The target was a fatty acid hydroxylase domain-containing protein from Myxococcota, possibly a single domain of a longer chain. The binding site lay mostly near its C-terminus, where a helical stretch from Ser155 to Ala162 was flanked by loops, with Arg115 contributed by another helix. The site combined exposed arginines with small residues such as Gly153, Ala158 and Ala162.

Target sequence: MIGIPIGLVYSNACEWFIHRHVLHGQGRKKGSAWSFHWHEHHRLTRRHGFRDPNYERSMWGWHAQGKEALGVTMLAAAHLPLLPIAPFFTATVCYGAIRYHRAHKRAHLDPDWAREHLPWHYDHHMGPNQEANWCVTRPWFDHLMGTREPYAGTSREARDRARHSPGKTAC

The binder was a nanobody of 113 residues, numbered here sequentially along its chain and not by an antibody convention.

Starting sequence: DVQLVESGGGLVQPGGSLRLSCAASESISSLSLMAWYRQGPGEQRELVAVILDNGVTDYADSVKGRFTISRDNAKNMVYLLMSNLRPEDTAVYYCNRNEYGPWGQGTQVTVSS

Modelled complex:
């Protein structure tokens, strides 16, 4: 039973770490296997008001959604060998992978829902600092690591949205 | 499709006041943003004021302290109270939920002696 709370915390830490260091750290390189995140997903979401049209398509294509689904599936599968010795932890991690994909997909198909229910992820894409707000399903590790930067519901967001532009880092 | 109709414009002397109204065809309670824009003669349309569903507002620097945006979700109305009007405020005023349109007819505000 202790594996459930450990698995939840671990999954949120993975969101924070992988998003920051892999998806952004490695993904900024155009030749990287992770480039779909920065060079496709971030570009599309900022151009389309947080929506990413790839999420209207089949999950099993060679586009940002499909590469995300493959990566999340492979990450969860890497934990299956722990099932005999840590069944609750492993089940929690697998559940977290499913929840991540479903929440992330819904967010990018329904910006109003995302702004209300996952504001930290909305803030990640639409705010002035895309190198903050690393968590998706919960903001726990953003708060712990000091990387939570609010944007939704601010006068800055109001101005940016009225001008159809995402937030920009100050010059 | 939400249709928006602007009204309340007119001729006013410098220093005067006007209240512009924006009537929506559907409930605005679900709209997270409403804004006023204006376009002067030969100028590009510019943002004047914006209000979010949580009541947070923002204003163009040229109108701060003189204009107040508000919304009345029960009446499906958005207002722009303009005070201490100046000749440079002369423009057609539009309300919208974004800068892309579609745009209504707008309401003309003319400030001259």
């Amino acid at each position: 039973m202790i594996g459930i709370p450990i698995g939840l915390v671990y999954s949120n830490a993975c969101e924070w770490f992988i998003h920051r260091h892999v998806l952004h750290g490695q993904g900024r390189k155009k030749g990287s296997a992770w480039s779909f995140h920065w060079h496709e997903h971030h570009r599309l979401t900022r151009r389309h008001g947080f929506r990413d049209p790839n999420y209207e398509r089949s999950m099993w294509g060679w586009h940002a959604q499909g590469k995300e689904a493959l990566g999340v599936t492979m990450l969860a599968a890497a934990h299956l060998p722990l099932l005999p010795i840590a069944p609750f932890f492993t089940a929690t991690v697998c559940y977290g992978a499913i929840r991540y994909h479903r929440a992330h997909k819904r967010a990018h198909l329904d910006p109003d829902w995302a702004r209300e229910h996952l504001p930290w992820h909305y803030d990640h894409h639409m705010g002035p600092n895309q190198e903050a707000n690393w968590c998706v399903t919960r903001p726990w590790f953003d708060h712990l690591m000091g990387t939570r930067e609010p944007y939704a519901g601010t006068s800055r967001e109001a101005r940016d949205r009225a001008r159809h532009s995402p937030g920009k880092t100050a010059c | 499709d939400v249709q928006l109709v602007e009204s309340g414009g007119g001729l006013v002397q410098p220093g005067g006041s006007l209240r512009l109204s924006c009537a929506a065809s559907e409930s605005i309670s679900s709209l997270s943003l409403m804004a006023w824009y204006r376009q002067g003669p030969g100028e590009q349309r510019e943002l004047v004021a914006v209000i979010l569903d949580n009541g947070v507002t923002d204003y163009a620097d040229s109108v701060k302290g003189r204009f107040t945006i508000s919304r009345d979700n029960a009446k499906n109305m958005v207002y722009l109270l303009m005070s201490n009007l100046r000749p440079e405020d002369t423009a057609v005023y539009y309300c919208n939920r974004n800068e892309y349109g579609p745009w209504g007819q707008g309401t003309q505000v003319t400030v001259s002696s």

All structures and binding effects described here were computed, not measured. Each mutant was compared with the template, the best design up to that point.

In the starting model, binder residues Leu33, Leu47, Val50 and Leu52 formed a nonpolar surface over the target's Ala158 and Ala162. Around it, the binder's Ser32 hydrogen-bonded to Arg161, Asp53 and Asp58 formed salt bridges with Arg115 and Arg159, and Tyr37 and Asn54 bonded to the target backbone. Glu99 and Tyr100 of CDR3 rested against the target's His164.

The first mutant combined Leu52 to Val and Tyr59 to Leu in CDR2 with Glu99 to Asn and Tyr100 to Gly in CDR3. Predicted binding was greatly reduced, and no reliable complex emerged. Leu52 had covered the target's Gly153 and Ala158, and the CDR3 pair had met His164, while Tyr59 had no lasting contact. Shortening several contacting side chains may have removed too much surface, but no single mutation could be blamed.

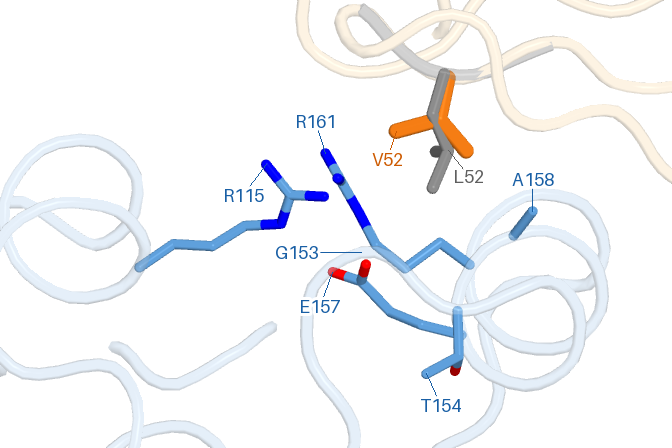
Leu52 to Val, overlaid on the template's pose near Gly153 and Ala158, with the old side chain in gray, the new one in orange and target residues in blue. Only one of the repeated predictions is pictured each time, with dashes for its possible hydrogen bonds; some don't hold up in repeat predictions, and the text doesn't count them.

Leu52 to His, made alone, also caused a large decrease in predicted affinity and left the binder without a dependable placement. The target's Gly153 and Ala158 offered a shallow, largely nonpolar surface, which a rigid, polar imidazole probably matched less well than leucine.

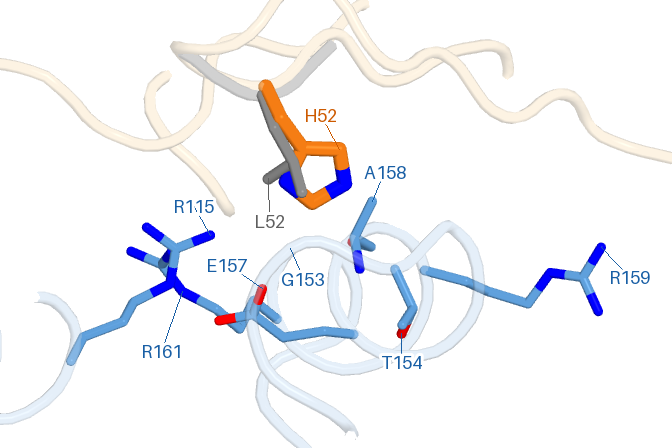
Leu52 to His, overlaid on the template's pose beside target Gly153, Thr154 and Ala158.

With Tyr100 to Val in CDR3, the mutant outperformed the template in silico and replaced it. The tyrosine had lain against the target's His164, whereas valine touched Ser165. Elsewhere, the binder's Asp53 lost its salt bridge to Arg115. These contacts did not readily explain the gain.

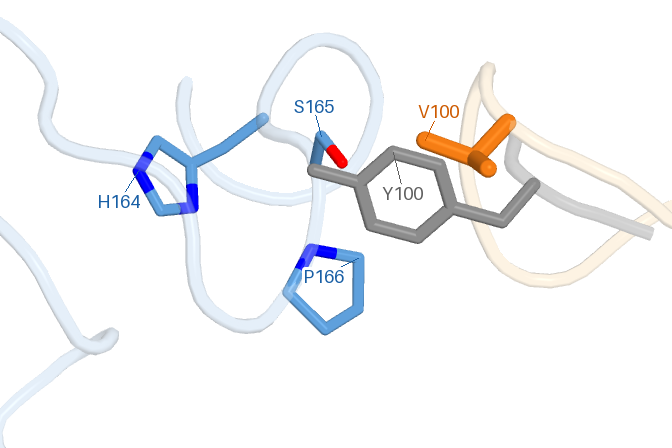
Tyr100 to Val, with target His164, Ser165 and Pro166.

Changing Ser32 to Asp in CDR1 reduced predicted binding. Serine's hydrogen bond to the target's Arg161 gave way to salt bridges with both Arg115 and Arg161, but the new carboxylate also sat close to the target's Asp112. In this model, repulsion between the acids may have outweighed the attraction to the arginines.

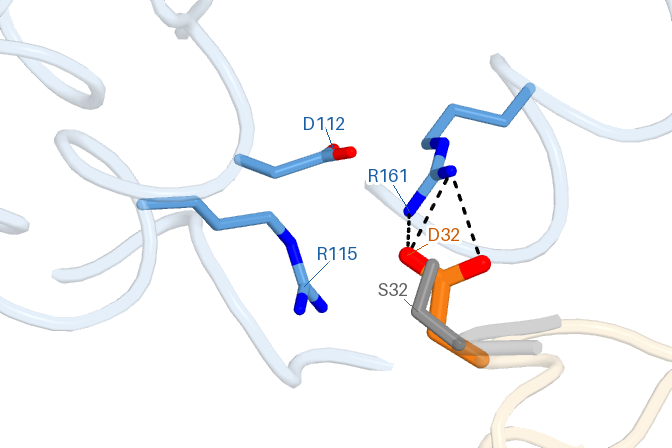
Ser32 to Asp, among target Asp112, Arg115 and Arg161.

Ser32 to Trp was then paired with Glu99 to Pro. Predicted affinity increased, and both mutations entered the template. Tryptophan hydrogen-bonded to the target's Asp112 and lay against Arg115, Glu157 and Arg161, as suits a broad ring that can donate a hydrogen bond and cover long side chains. Proline touched the target's Ala162, Arg163 and His164, where glutamate in the template had reached only Arg163, and it may also have stiffened CDR3. The binder's Asp53 regained its salt bridge. The benefit could not be divided between the two mutations.

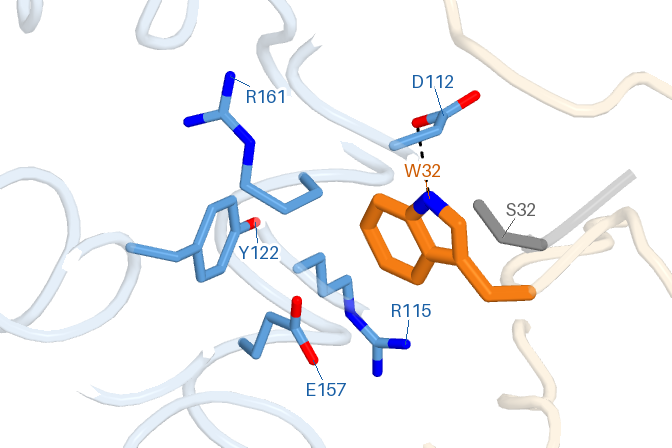
Ser32 to Trp, with target Asp112, Arg115, Glu157 and Arg161.

Reverting Val100 to Tyr left predicted binding essentially unchanged, so valine stayed. In place of valine's contact with the target's Ser165, tyrosine hydrogen-bonded to that residue's backbone and spread across His164, Thr169 and Ala170. A larger footprint on this loop brought no evident advantage, and the earlier preference for valine appeared to depend on the surrounding sequence.

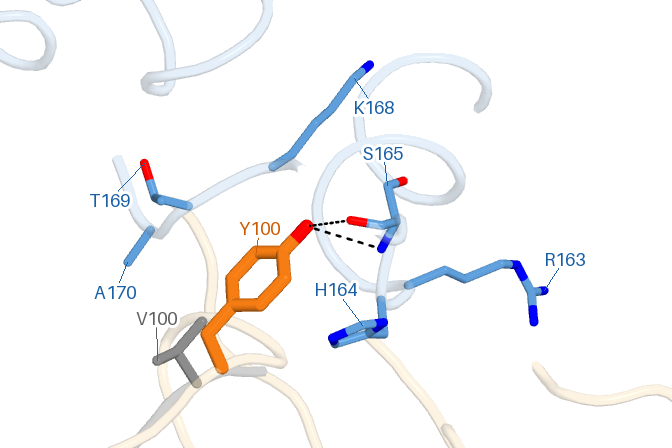
Val100 to Tyr, beside target His164, Ser165, Thr169 and Ala170.

Asp53 to Asn in CDR2 made no appreciable difference to predicted affinity and was not adopted. The salt bridge to the target's Arg115 dwindled to a glancing contact. That ion pair had already come and gone between models, which suggested that it contributed little.

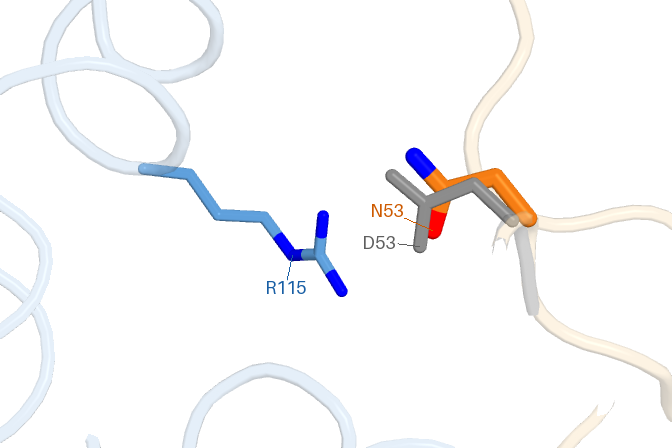
Asp53 to Asn, next to target Arg115.

The mutant carrying Thr57 to Val, also in CDR2, performed about as well as the template in silico and was set aside. Both side chains only grazed the target's Ser155, so exchanging a hydroxyl for a methyl probably disturbed little.

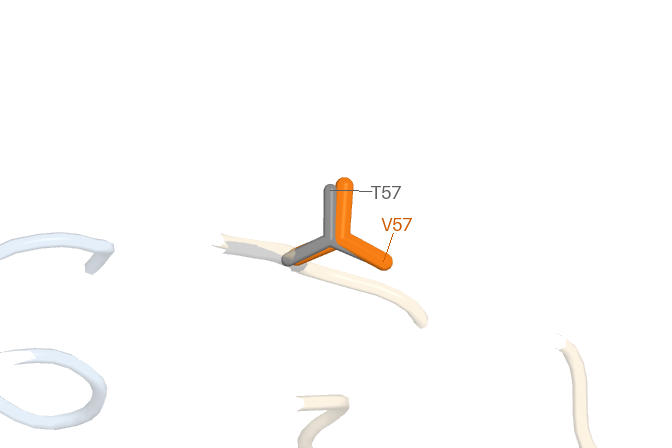
Thr57 to Val, with no target residue near enough to be drawn.

The next mutant combined Trp32 to Asp, Asp53 to Asn, Val56 to Asn and Val100 to Tyr. Predicted binding was improved, and it became the template. Asp32 traded tryptophan's broad contacts for salt bridges to the target's Arg115 and Arg161, this time without a close approach to Asp112. Asn53 made no persistent contact. Asn56 hydrogen-bonded to the backbone of Gly153, where valine had rested on Thr154 and Ser155, and Tyr100 again extended along the target's loop from His164 to Ala170. The binder also gained a hydrogen bond from the Thr57 backbone to Ser155 and a contact from Asn98 to Ala170, while Leu47 left Arg163.

In earlier templates, Asp32 alone had been unfavorable, and Asn53 and Tyr100 had each been neutral. Removing the charge at binder position 53 may have left Arg115 free for Asp32, or Asn56 may have seated CDR2 better. Neither explanation was tested separately.

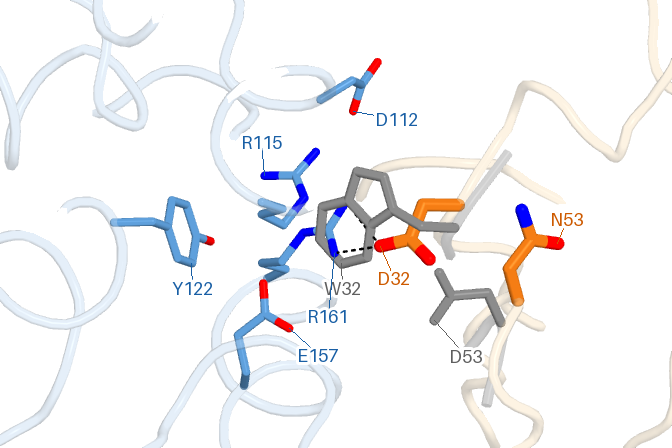
Trp32 to Asp and Asp53 to Asn, with target Asp112, Arg115 and Arg161.

Predicted affinity fell sharply when Asp32 was changed to His, and the complex could no longer be modelled with confidence. A mostly neutral histidine could not replace the salt bridges to the target's Arg115 and Arg161. Since serine and tryptophan had been accommodated earlier, this template may have come to rely on the charge.

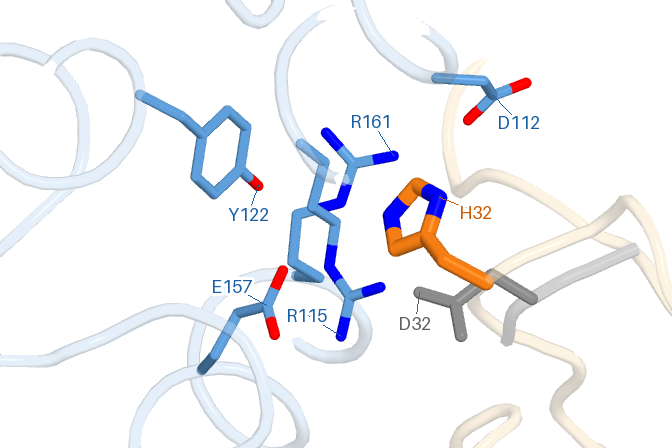
Asp32 to His, near target Asp112, Arg115 and Arg161.

A mutant with Leu52 to Tyr and Pro99 to Asn underperformed by a wide margin in silico. The binder shifted, and Tyr52 lay on the target's Ala158 and Arg159 instead of Gly153 and Ala158. Asn99 kept proline's contacts with Arg163 and His164 and hydrogen-bonded to the backbone at Arg161 and Ala162. Despite these bonds and a new salt bridge from the binder's Asp58 to Arg163, the nonpolar center was rearranged: Val50 lost Ala158, Leu47 lost Ala162, and Leu33 moved from Arg161 toward Ala158. The bulkier ring may have displaced the binder, although loss of the proline could also have contributed.

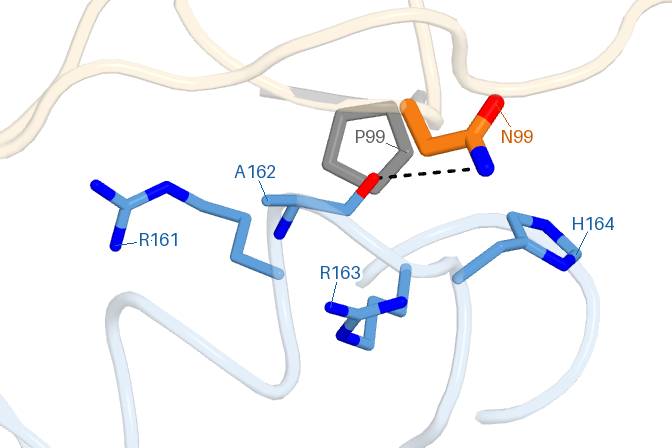
Pro99 to Asn, with the old binder overlaid on the new pose beside target Arg161, Ala162, Arg163 and His164.

Together, Asp32 to Ser, Pro99 to Ile, Tyr100 to Asn and Gly101 to Asp greatly reduced predicted binding. The binder adopted a different pose. Ser32 offered only a hydrogen bond to the target's Arg115 in place of the salt bridges, and Ile99 retained only His164 from proline's contacts. Asn100 left the C-terminal loop for the target's Gly49 and Pro111, while Asp101, replacing a glycine with no stable contact, approached the like-charged Asp112. Lost anchors and added repulsion were both plausible causes.

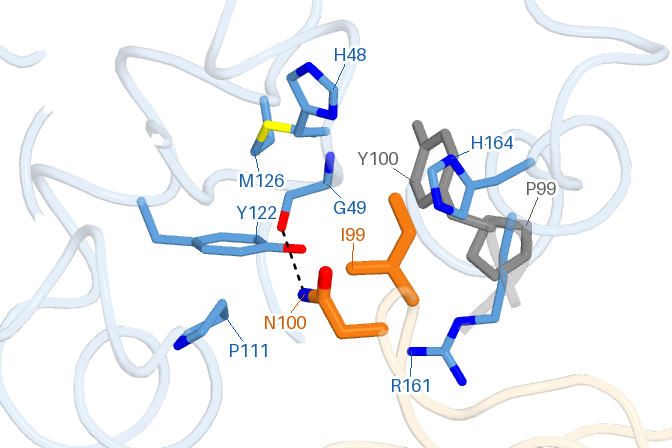
Tyr100 to Asn and Pro99 to Ile, with the old binder overlaid on the new pose near target Gly49, Pro111 and His164.

Leu33 to Trp in CDR1 brought a steep decrease in predicted affinity, with no credible docked arrangement. Leucine had fitted against the target's Arg161 and Ala162 at the center of the interface, where an indole probably had too little room.

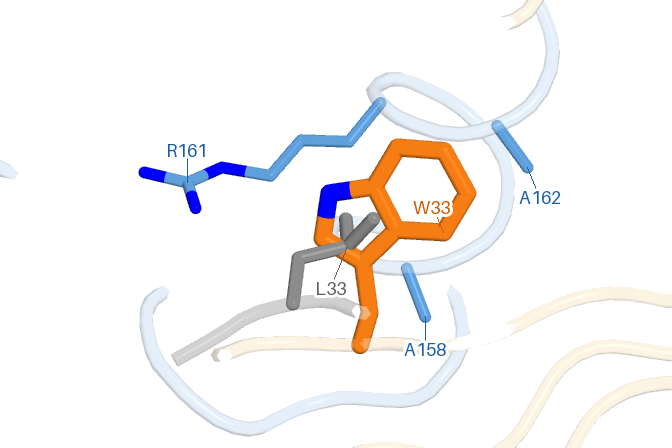
Leu33 to Trp, facing target Ala158, Arg161 and Ala162.

Another mutant carried Ser30 to Tyr, Asp32 to Val, Leu52 to Tyr and Thr57 to Ser. It fell far below the template in silico and yielded no trustworthy pose. Ser30 had made no steady contact, and Thr57 had bonded to the target's Ser155 through backbone atoms that serine shares. The likelier causes were therefore the loss of Asp32's arginine pairing and the replacement of Leu52 over Gly153 and Ala158.

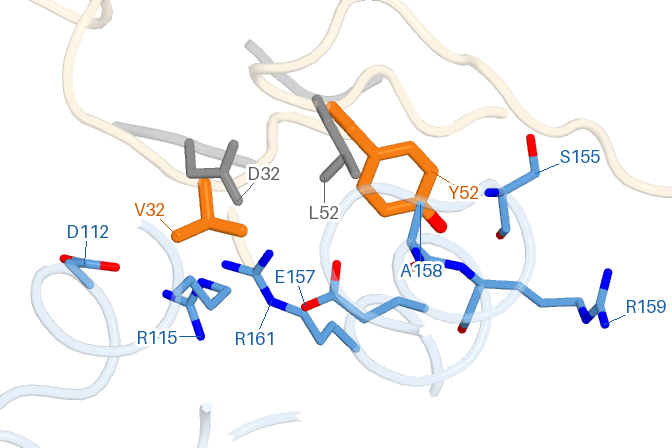
Leu52 to Tyr and Asp32 to Val, overlaid on the template's pose near target Arg115, Ala158 and Arg161.

For the combination of Ser30 to Phe, Asp32 to Asn, Leu33 to Pro and Leu52 to Gln, predicted binding was severely reduced, and the binder's position was uncertain. Asparagine removed the charge facing the target's Arg115 and Arg161, proline may have distorted CDR1 beside Ala162, and glutamine put a polar group over Ala158. Their separate effects, and that of Phe30, remained unresolved.

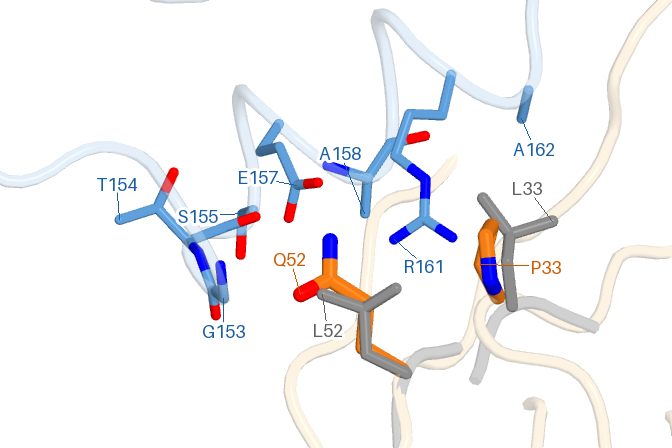
Leu33 to Pro and Leu52 to Gln, overlaid on the template's pose along target Gly153, Ala158, Arg161 and Ala162.

The best design overall was the ninth mutant, which differed from the start by Ser32 to Asp, Asp53 to Asn, Val56 to Asn and Glu99 to Pro, with Tyr100 restored. It far outperformed the starting nanobody in silico, and its interface was modelled with confidence.

Final sequence: DVQLVESGGGLVQPGGSLRLSCAASESISSLDLMAWYRQGPGEQRELVAVILNNGNTDYADSVKGRFTISRDNAKNMVYLLMSNLRPEDTAVYYCNRNPYGPWGQGTQVTVSS

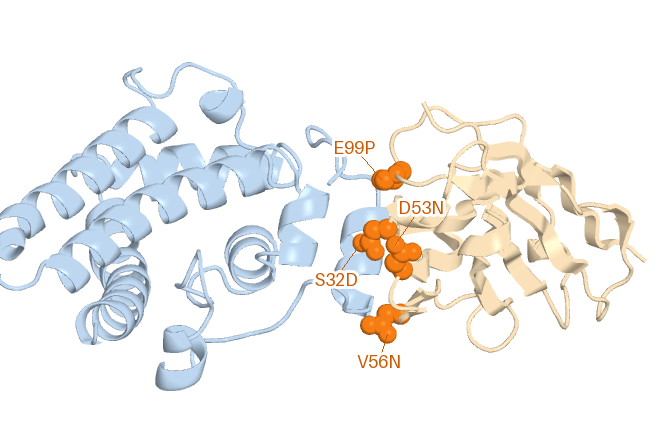
The final complex, with the target in pale blue, the binder in pale orange and the side chains that differ from the start as orange spheres.

The predictions favored a close-fitting aliphatic center over the target's Ala158 and Ala162, formed by binder residues Leu33, Leu47, Val50 and Leu52. Every mutant that replaced Leu33 or Leu52 fared much worse, although only Trp33 and His52 were tested alone. Around this center, the best model placed Asp32 between Arg115 and Arg161, Asp58 against Arg159, and hydrogen-bonding side chains at binder positions 37, 54 and 56 against the target backbone. Asp32 was favored only in a design that also carried Asn53, Asn56 and Pro99, and tryptophan was a workable alternative in an earlier template. In CDR3, the preferred designs had Pro99 against the target's Ala162 to His164 and either tyrosine or valine at position 100. The predictions argued against bulky or polar replacements for the central leucines, against removing the charge of Asp32 once it was established, and against bringing a carboxylate close to the target's Asp112.